Designing a minibinder for a Nitrospinota glutaredoxin

Target, glutaredoxin from Nitrospinota: MKSISLIYSSSCPNYKPTRQMLEEIGLAFIEINQDDLHEGCFGKNFSSPTVLVDNDIVIFGGETDSSEGACTTNLPDNEELRNLLSGLT

Starting binder: SSFKILNFTVDLGPGFSVKELFEIAKRVRREIKKKYPDVLMVVVKIQGNRLTIFIFVPEEEFSEEEDKEILKDARKILMKVAEEIKKRQ

Every structure and outcome here is a computational prediction, judged at the binding interface, and none has been measured.

How would you characterise the impact on the bound state of valine in place of the binder's Phe3, together with lysine in place of its Met41? The modelled bound state is stabilised, and this mutant becomes the parent sequence. Both original residues rest against the target's Phe42. Val3 loses that contact, while Lys41 keeps it and adds a hydrogen bond to the backbone of target Asn55. This mutant alone cannot show which change matters.

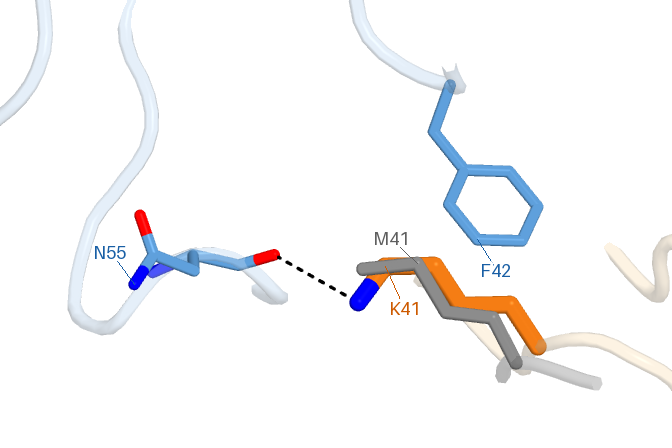
Lysine in place of Met41 beside target Phe42 and Asn55, with the old side chain gray, the new one orange and target residues blue. Here and below, any dashes link polar atoms that lie close in one sampled model; the text follows the consensus of the predictions, so the two can differ.

Would phenylalanine in place of Val3 make the binder better? Probably not; predicted binding looks unchanged, so Val3 stays. The restored ring on the binder's first strand lies against target Phe42 and Asn45, where valine makes no lasting contact, yet brings no benefit. This points to Lys41 as the source of the earlier gain.

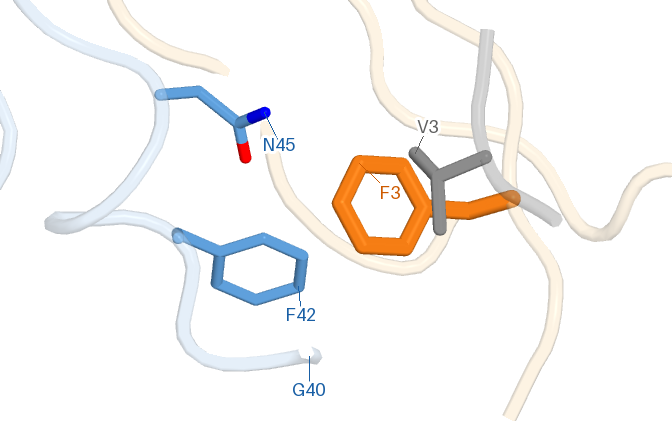
Phenylalanine in place of Val3, with target Gly40, Phe42 and Asn45.

True or false: glutamate in place of Lys45 strengthens predicted binding. False; it gets much weaker, and no reliable bound arrangement emerges. In the parent sequence, Lys45 on the binder's second strand lies along target Val58 and donates a hydrogen bond to the backbone of target Gly61. Glutamate is shorter, oppositely charged and unable to donate that bond, any of which could matter.

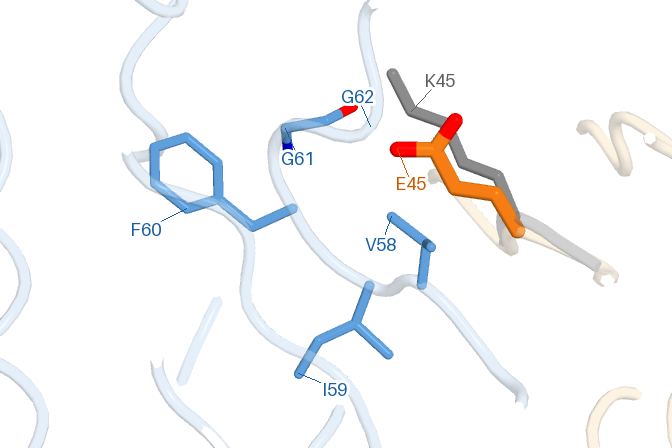
Glutamate in place of Lys45, overlaid on the parent's pose near target Val58 and Gly61.

Describe the change in predicted affinity resulting from valine in place of Phe56. Predicted affinity falls sharply, leaving the binder's placement uncertain. From the binder's third strand, Phe56 meets the rings of target Phe42 and Phe46. Valine is also hydrophobic, but is probably too short to reach this aromatic patch.

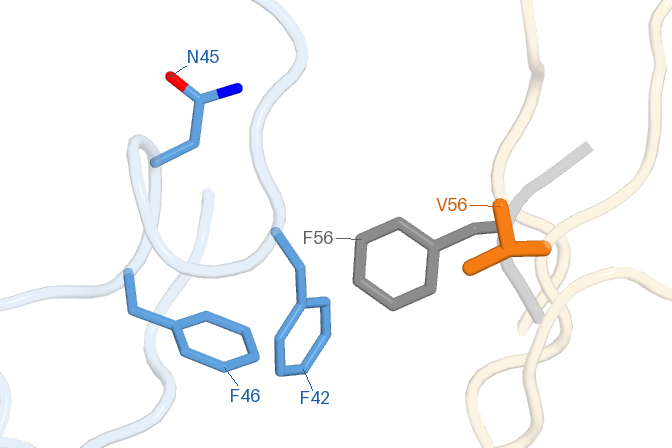
Valine in place of Phe56, with target Phe42, Asn45 and Phe46.

True or false: relative to the parent sequence, leucine in place of Lys45 would favor binding to the target. False; it is predicted to disfavor binding strongly, with no dependable model of the complex. Leucine could in principle cover target Val58, but its side chain cannot hydrogen-bond to Gly61. Since it is neutral, glutamate's negative charge is unlikely to be the whole problem at this position.

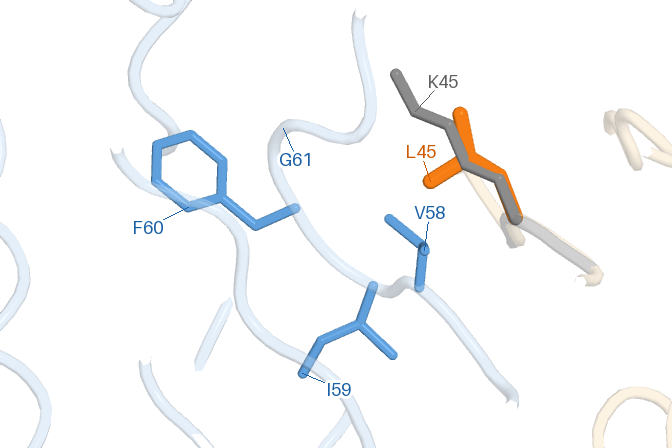
Leucine in place of Lys45, overlaid on the parent's pose beside target Val58 to Gly61.

Report the expected binding outcome of tyrosine in place of Lys41. It is likely comparable to the parent sequence, which keeps its lysine. Tyrosine preserves the contact with target Phe42 but gives up the hydrogen bond to Asn55. That bond is evidently dispensable, perhaps because packing one ring against another makes up for it.

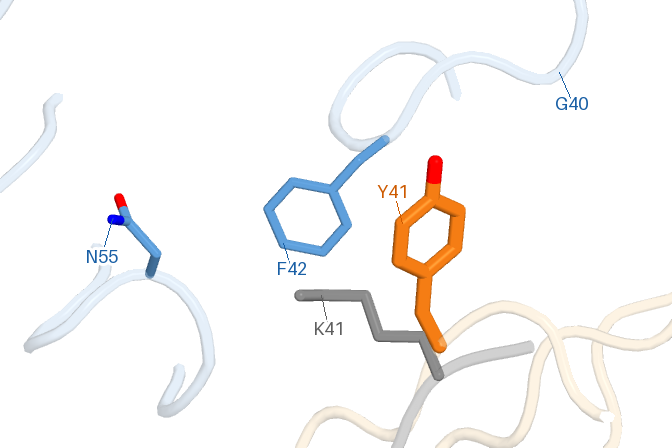
Tyrosine in place of Lys41, with target Gly40, Phe42 and Asn55.

How would you characterise the impact on the bound state of proline in place of Phe22, combined with tyrosine in place of Ile46? The modelled bound state is severely destabilised, and neither change is kept. Phe22, in the binder's first helix, normally covers target Val53, Ile57, Ile59 and Leu88. Ile46 leans on target Ile57 and pairs its backbone with Val58. Proline may disrupt the helix as well as removing the ring, and tyrosine may crowd the paired strands, but without a credible bound model or separate mutants the cause stays open.

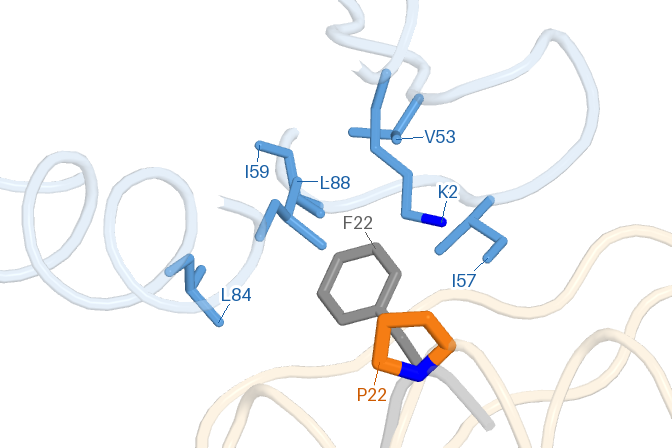
Proline in place of Phe22, overlaid on the parent's pose among target Val53, Ile57, Ile59 and Leu88.

Would tyrosine in place of Phe22, along with phenylalanine in place of Lys41, make the binder better? Probably not; predicted binding looks far worse, and the mutant finds no convincing way to sit on the target. Tyrosine would bring a hydroxyl into the hydrophobic patch around target Ile57, while phenylalanine cannot keep lysine's bond to Asn55. Because a ring is already tolerated at binder position 41, Tyr22 is the likelier cause, though it is not tested alone.

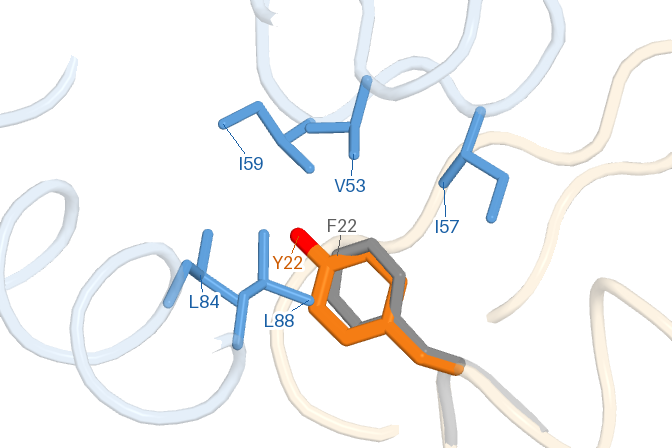
Tyrosine in place of Phe22, overlaid on the parent's pose among target Val53, Ile57, Ile59, Leu84 and Leu88.

True or false: methionine in place of Lys45 strengthens predicted binding. False; it becomes far weaker, and the bound geometry is again uncertain. Methionine is long and flexible enough to mimic lysine's stem along target Val58, but lacks the amino group that reaches Gly61. Taken with glutamate and leucine, this suggests that the position depends on lysine's positively charged, hydrogen-bonding tip.

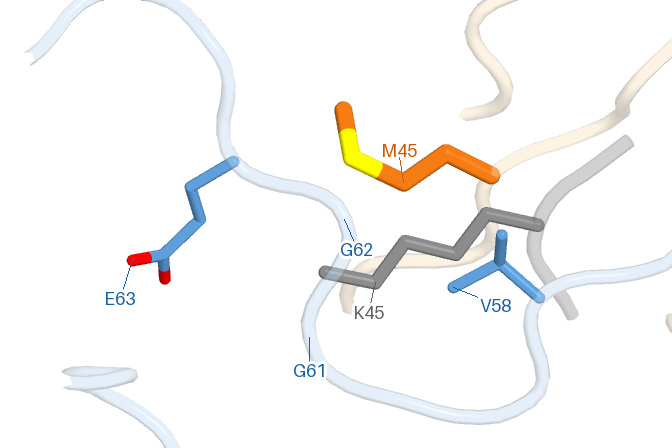
Methionine in place of Lys45, with target Val58, Gly61, Gly62 and Glu63.

Describe the change in predicted affinity resulting from isoleucine in place of Arg29. Predicted affinity rises, and Ile29 joins the parent sequence. Arginine, on the binder's first helix, both touches target Asp56 and forms a salt bridge with it; isoleucine keeps only the packing. The contacts do not explain the gain. Possibly a compact side chain costs less to hold still, while the binder's nearby Lys26 can still pair with the aspartate.

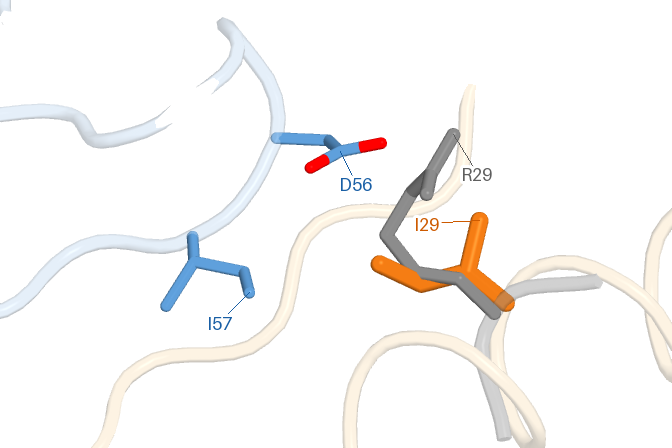
Isoleucine in place of Arg29, with target Asp56 and Ile57.

True or false: relative to the parent sequence, methionine in place of Phe22 plus arginine in place of Lys41 would favor binding. False; the pair is predicted to disfavor it and is dropped. Met22 still reaches target Val53, Ile57 and Leu88, but misses Ile59. Arg41 retains lysine's contacts and adds a salt bridge to target Asp56. Meanwhile the binder's Lys26 loses its own bridge to Asp56 and its packing against Asp54, and sits close to the like charge of target Lys2. Poorer hydrophobic coverage, rearranged charges or both could be responsible.

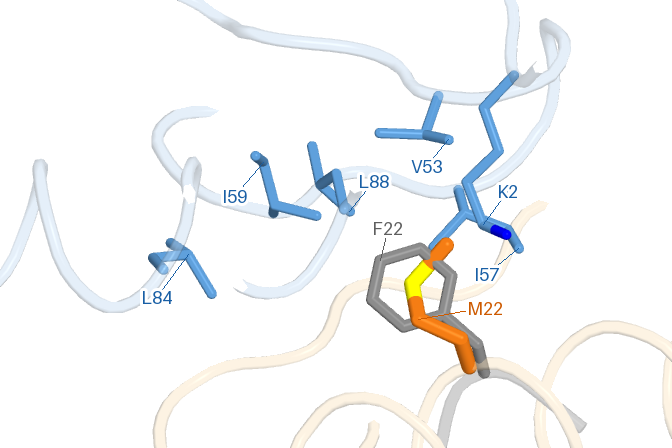
Methionine in place of Phe22, with target Lys2, Val53, Ile57, Ile59 and Leu88.

Report the expected binding outcome of alanine in place of Val43 together with glutamate in place of Ile46. It is likely comparable, and the parent sequence stands. Ala43 still touches target Phe42 and Asp56, and Glu46 keeps both the packing on Ile57 and the backbone bond to Val58. Elsewhere, binder Val3 picks up target Gly40, while Phe22 slips off Ile59 and Lys26 off Asp54. The tolerance may reflect strand pairing that relies mainly on backbone atoms.

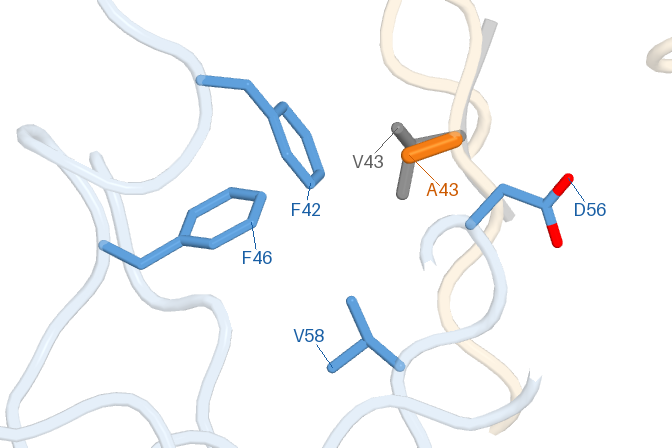
Alanine in place of Val43, with target Phe42, Phe46, Asp56 and Val58.

How would you characterise the impact on the bound state of asparagine in place of Ser1? The modelled bound state is essentially unaltered, so serine remains. At the very start of the binder chain, serine has no stable partner and asparagine only brushes target Glu39, probably too lightly to matter.

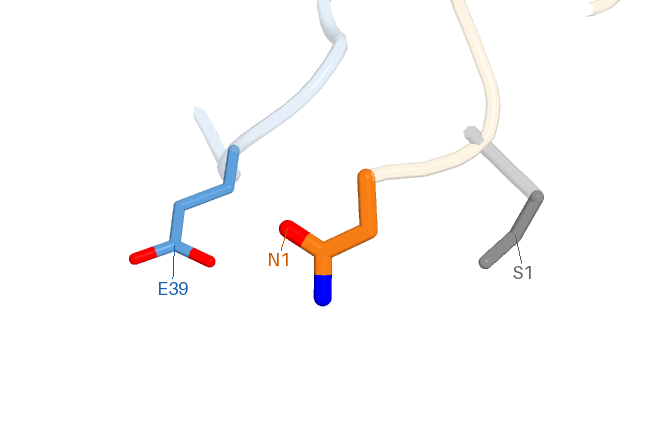
Asparagine in place of Ser1 near target Glu39, with the parent overlaid on the mutant's pose.

Would alanine in place of the binder's Val42, with arginine in place of its Ile46, make the binder better? Probably not; predicted binding looks worse, and both changes are discarded. Position 42 only grazes target Asp56 either way. Arg46, however, loses the packing on Ile57 and the backbone bond to Val58, merely skimming Val58, Ile59 and Leu84. Binder Ala25 also leaves Ile57, although Ile5 gains target Asn45. Loosened strand pairing, which the mutant with Glu46 avoids, is a plausible cause, but either change could contribute.

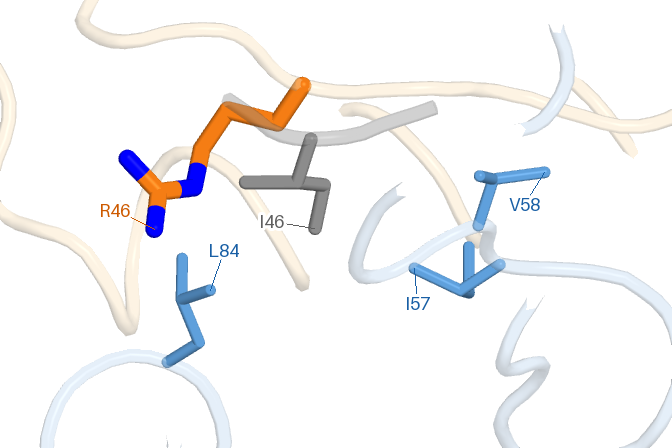
Arginine in place of Ile46, with target Ile57, Val58 and Leu84.

True or false: methionine in place of Phe54 strengthens predicted binding. True, it improves, and Met54 is carried forward. On the binder's third strand, phenylalanine rests against target Thr64, whereas methionine makes only glancing contact with Phe46, Val58 and Gly62. Such light contacts hardly account for the gain, though a flexible side chain may fit here more easily than a rigid ring.

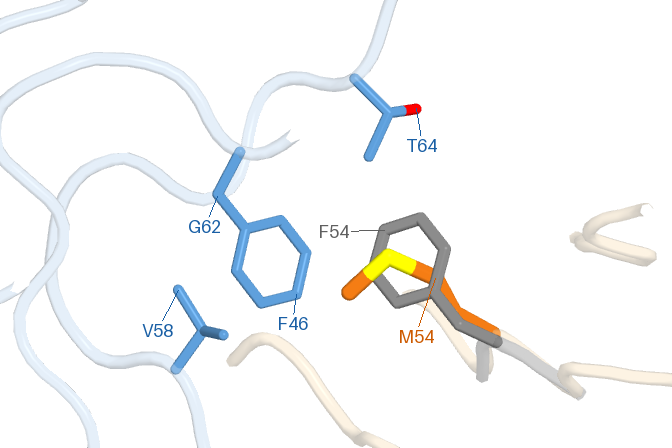
Methionine in place of Phe54, with target Phe46, Val58, Gly62 and Thr64.

Describe the change in predicted affinity resulting from valine in place of Ile32. Predicted affinity holds steady, and Ile32 is retained. Neither residue at this position in the binder's first helix makes sustained contact with the target, so trimming one carbon presumably leaves the interface alone.

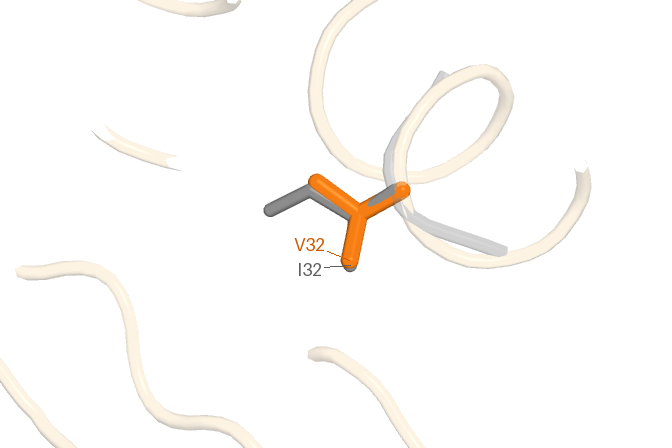
Valine in place of Ile32, with no target residue close enough to draw.

True or false: relative to the parent sequence, tryptophan in place of Lys41 would favor binding. True, by prediction, and Trp41 enters the parent sequence. Like tyrosine, tryptophan keeps target Phe42 and forgoes the bond to Asn55. Around it, binder Val43 and Met54 settle against target Phe46, while Phe56 loses Phe42. The larger ring system may cover Phe42 better than tyrosine does and help its neighbours repack, although the two are tested in different parent sequences.

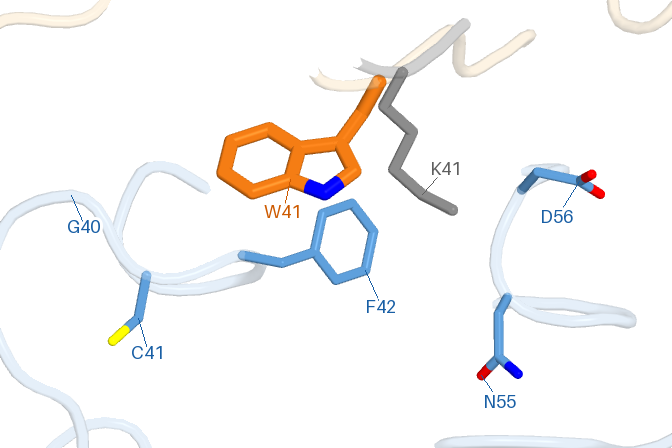
Tryptophan in place of Lys41, with target Gly40, Cys41, Phe42, Asn55 and Asp56.

Report the expected binding outcome of asparagine in place of Lys76. It is likely comparable to the parent sequence, so the change is not adopted. This position in the binder's second helix has no regular target contact with either residue, which probably explains why losing its charge makes little difference.

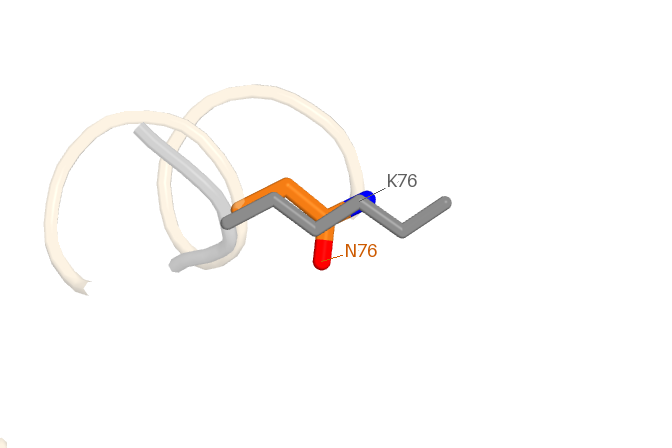
Asparagine in place of Lys76, with no target residue near enough to appear.

The best design overall carries Val3, Ile29, Trp41 and Met54. It is predicted to bind far better than the starting binder, and its interface is modelled with confidence.

Final binder: SSVKILNFTVDLGPGFSVKELFEIAKRVIREIKKKYPDVLWVVVKIQGNRLTIMIFVPEEEFSEEEDKEILKDARKILMKVAEEIKKRQ

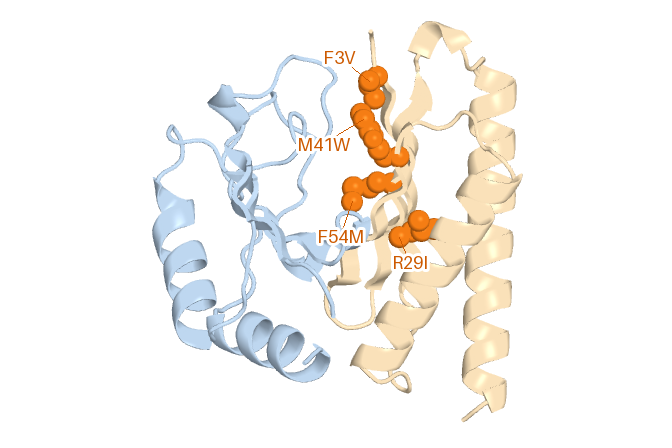
The final complex, with the target pale blue, the binder pale orange and side chains that differ from the start shown as orange spheres.

The predictions favor a binder whose second strand pairs with the target's, through backbone bonds from Val44 to target Asp56 and Val58, and from Ile46 to Val58. Between those binder residues they favor lysine at position 45, long enough to lie over Val58 and able to donate a hydrogen bond to Gly61.

On one side, the target's hydrophobic patch of Val53, Ile57, Ile59, Leu84 and Leu88 is best served by phenylalanine at binder position 22. Nearby, Lys26 pairs with target Asp54 and Asp56, and isoleucine is preferred to arginine at position 29. On the other side, the predictions favor large aromatic residues, Trp41 against target Phe42 and Phe56 against target Phe46, with flexible Met54 alongside. Binder positions 1, 3, 32 and 76 appear indifferent to the changes tried.

The models argue against glutamate, leucine or methionine at position 45, and against shrinking Phe56 to valine. Replacing Phe22, or putting tyrosine or arginine at position 46, also looks risky, though those changes are seen only in combination with others. An extra salt bridge or contact is no guarantee of better predicted binding.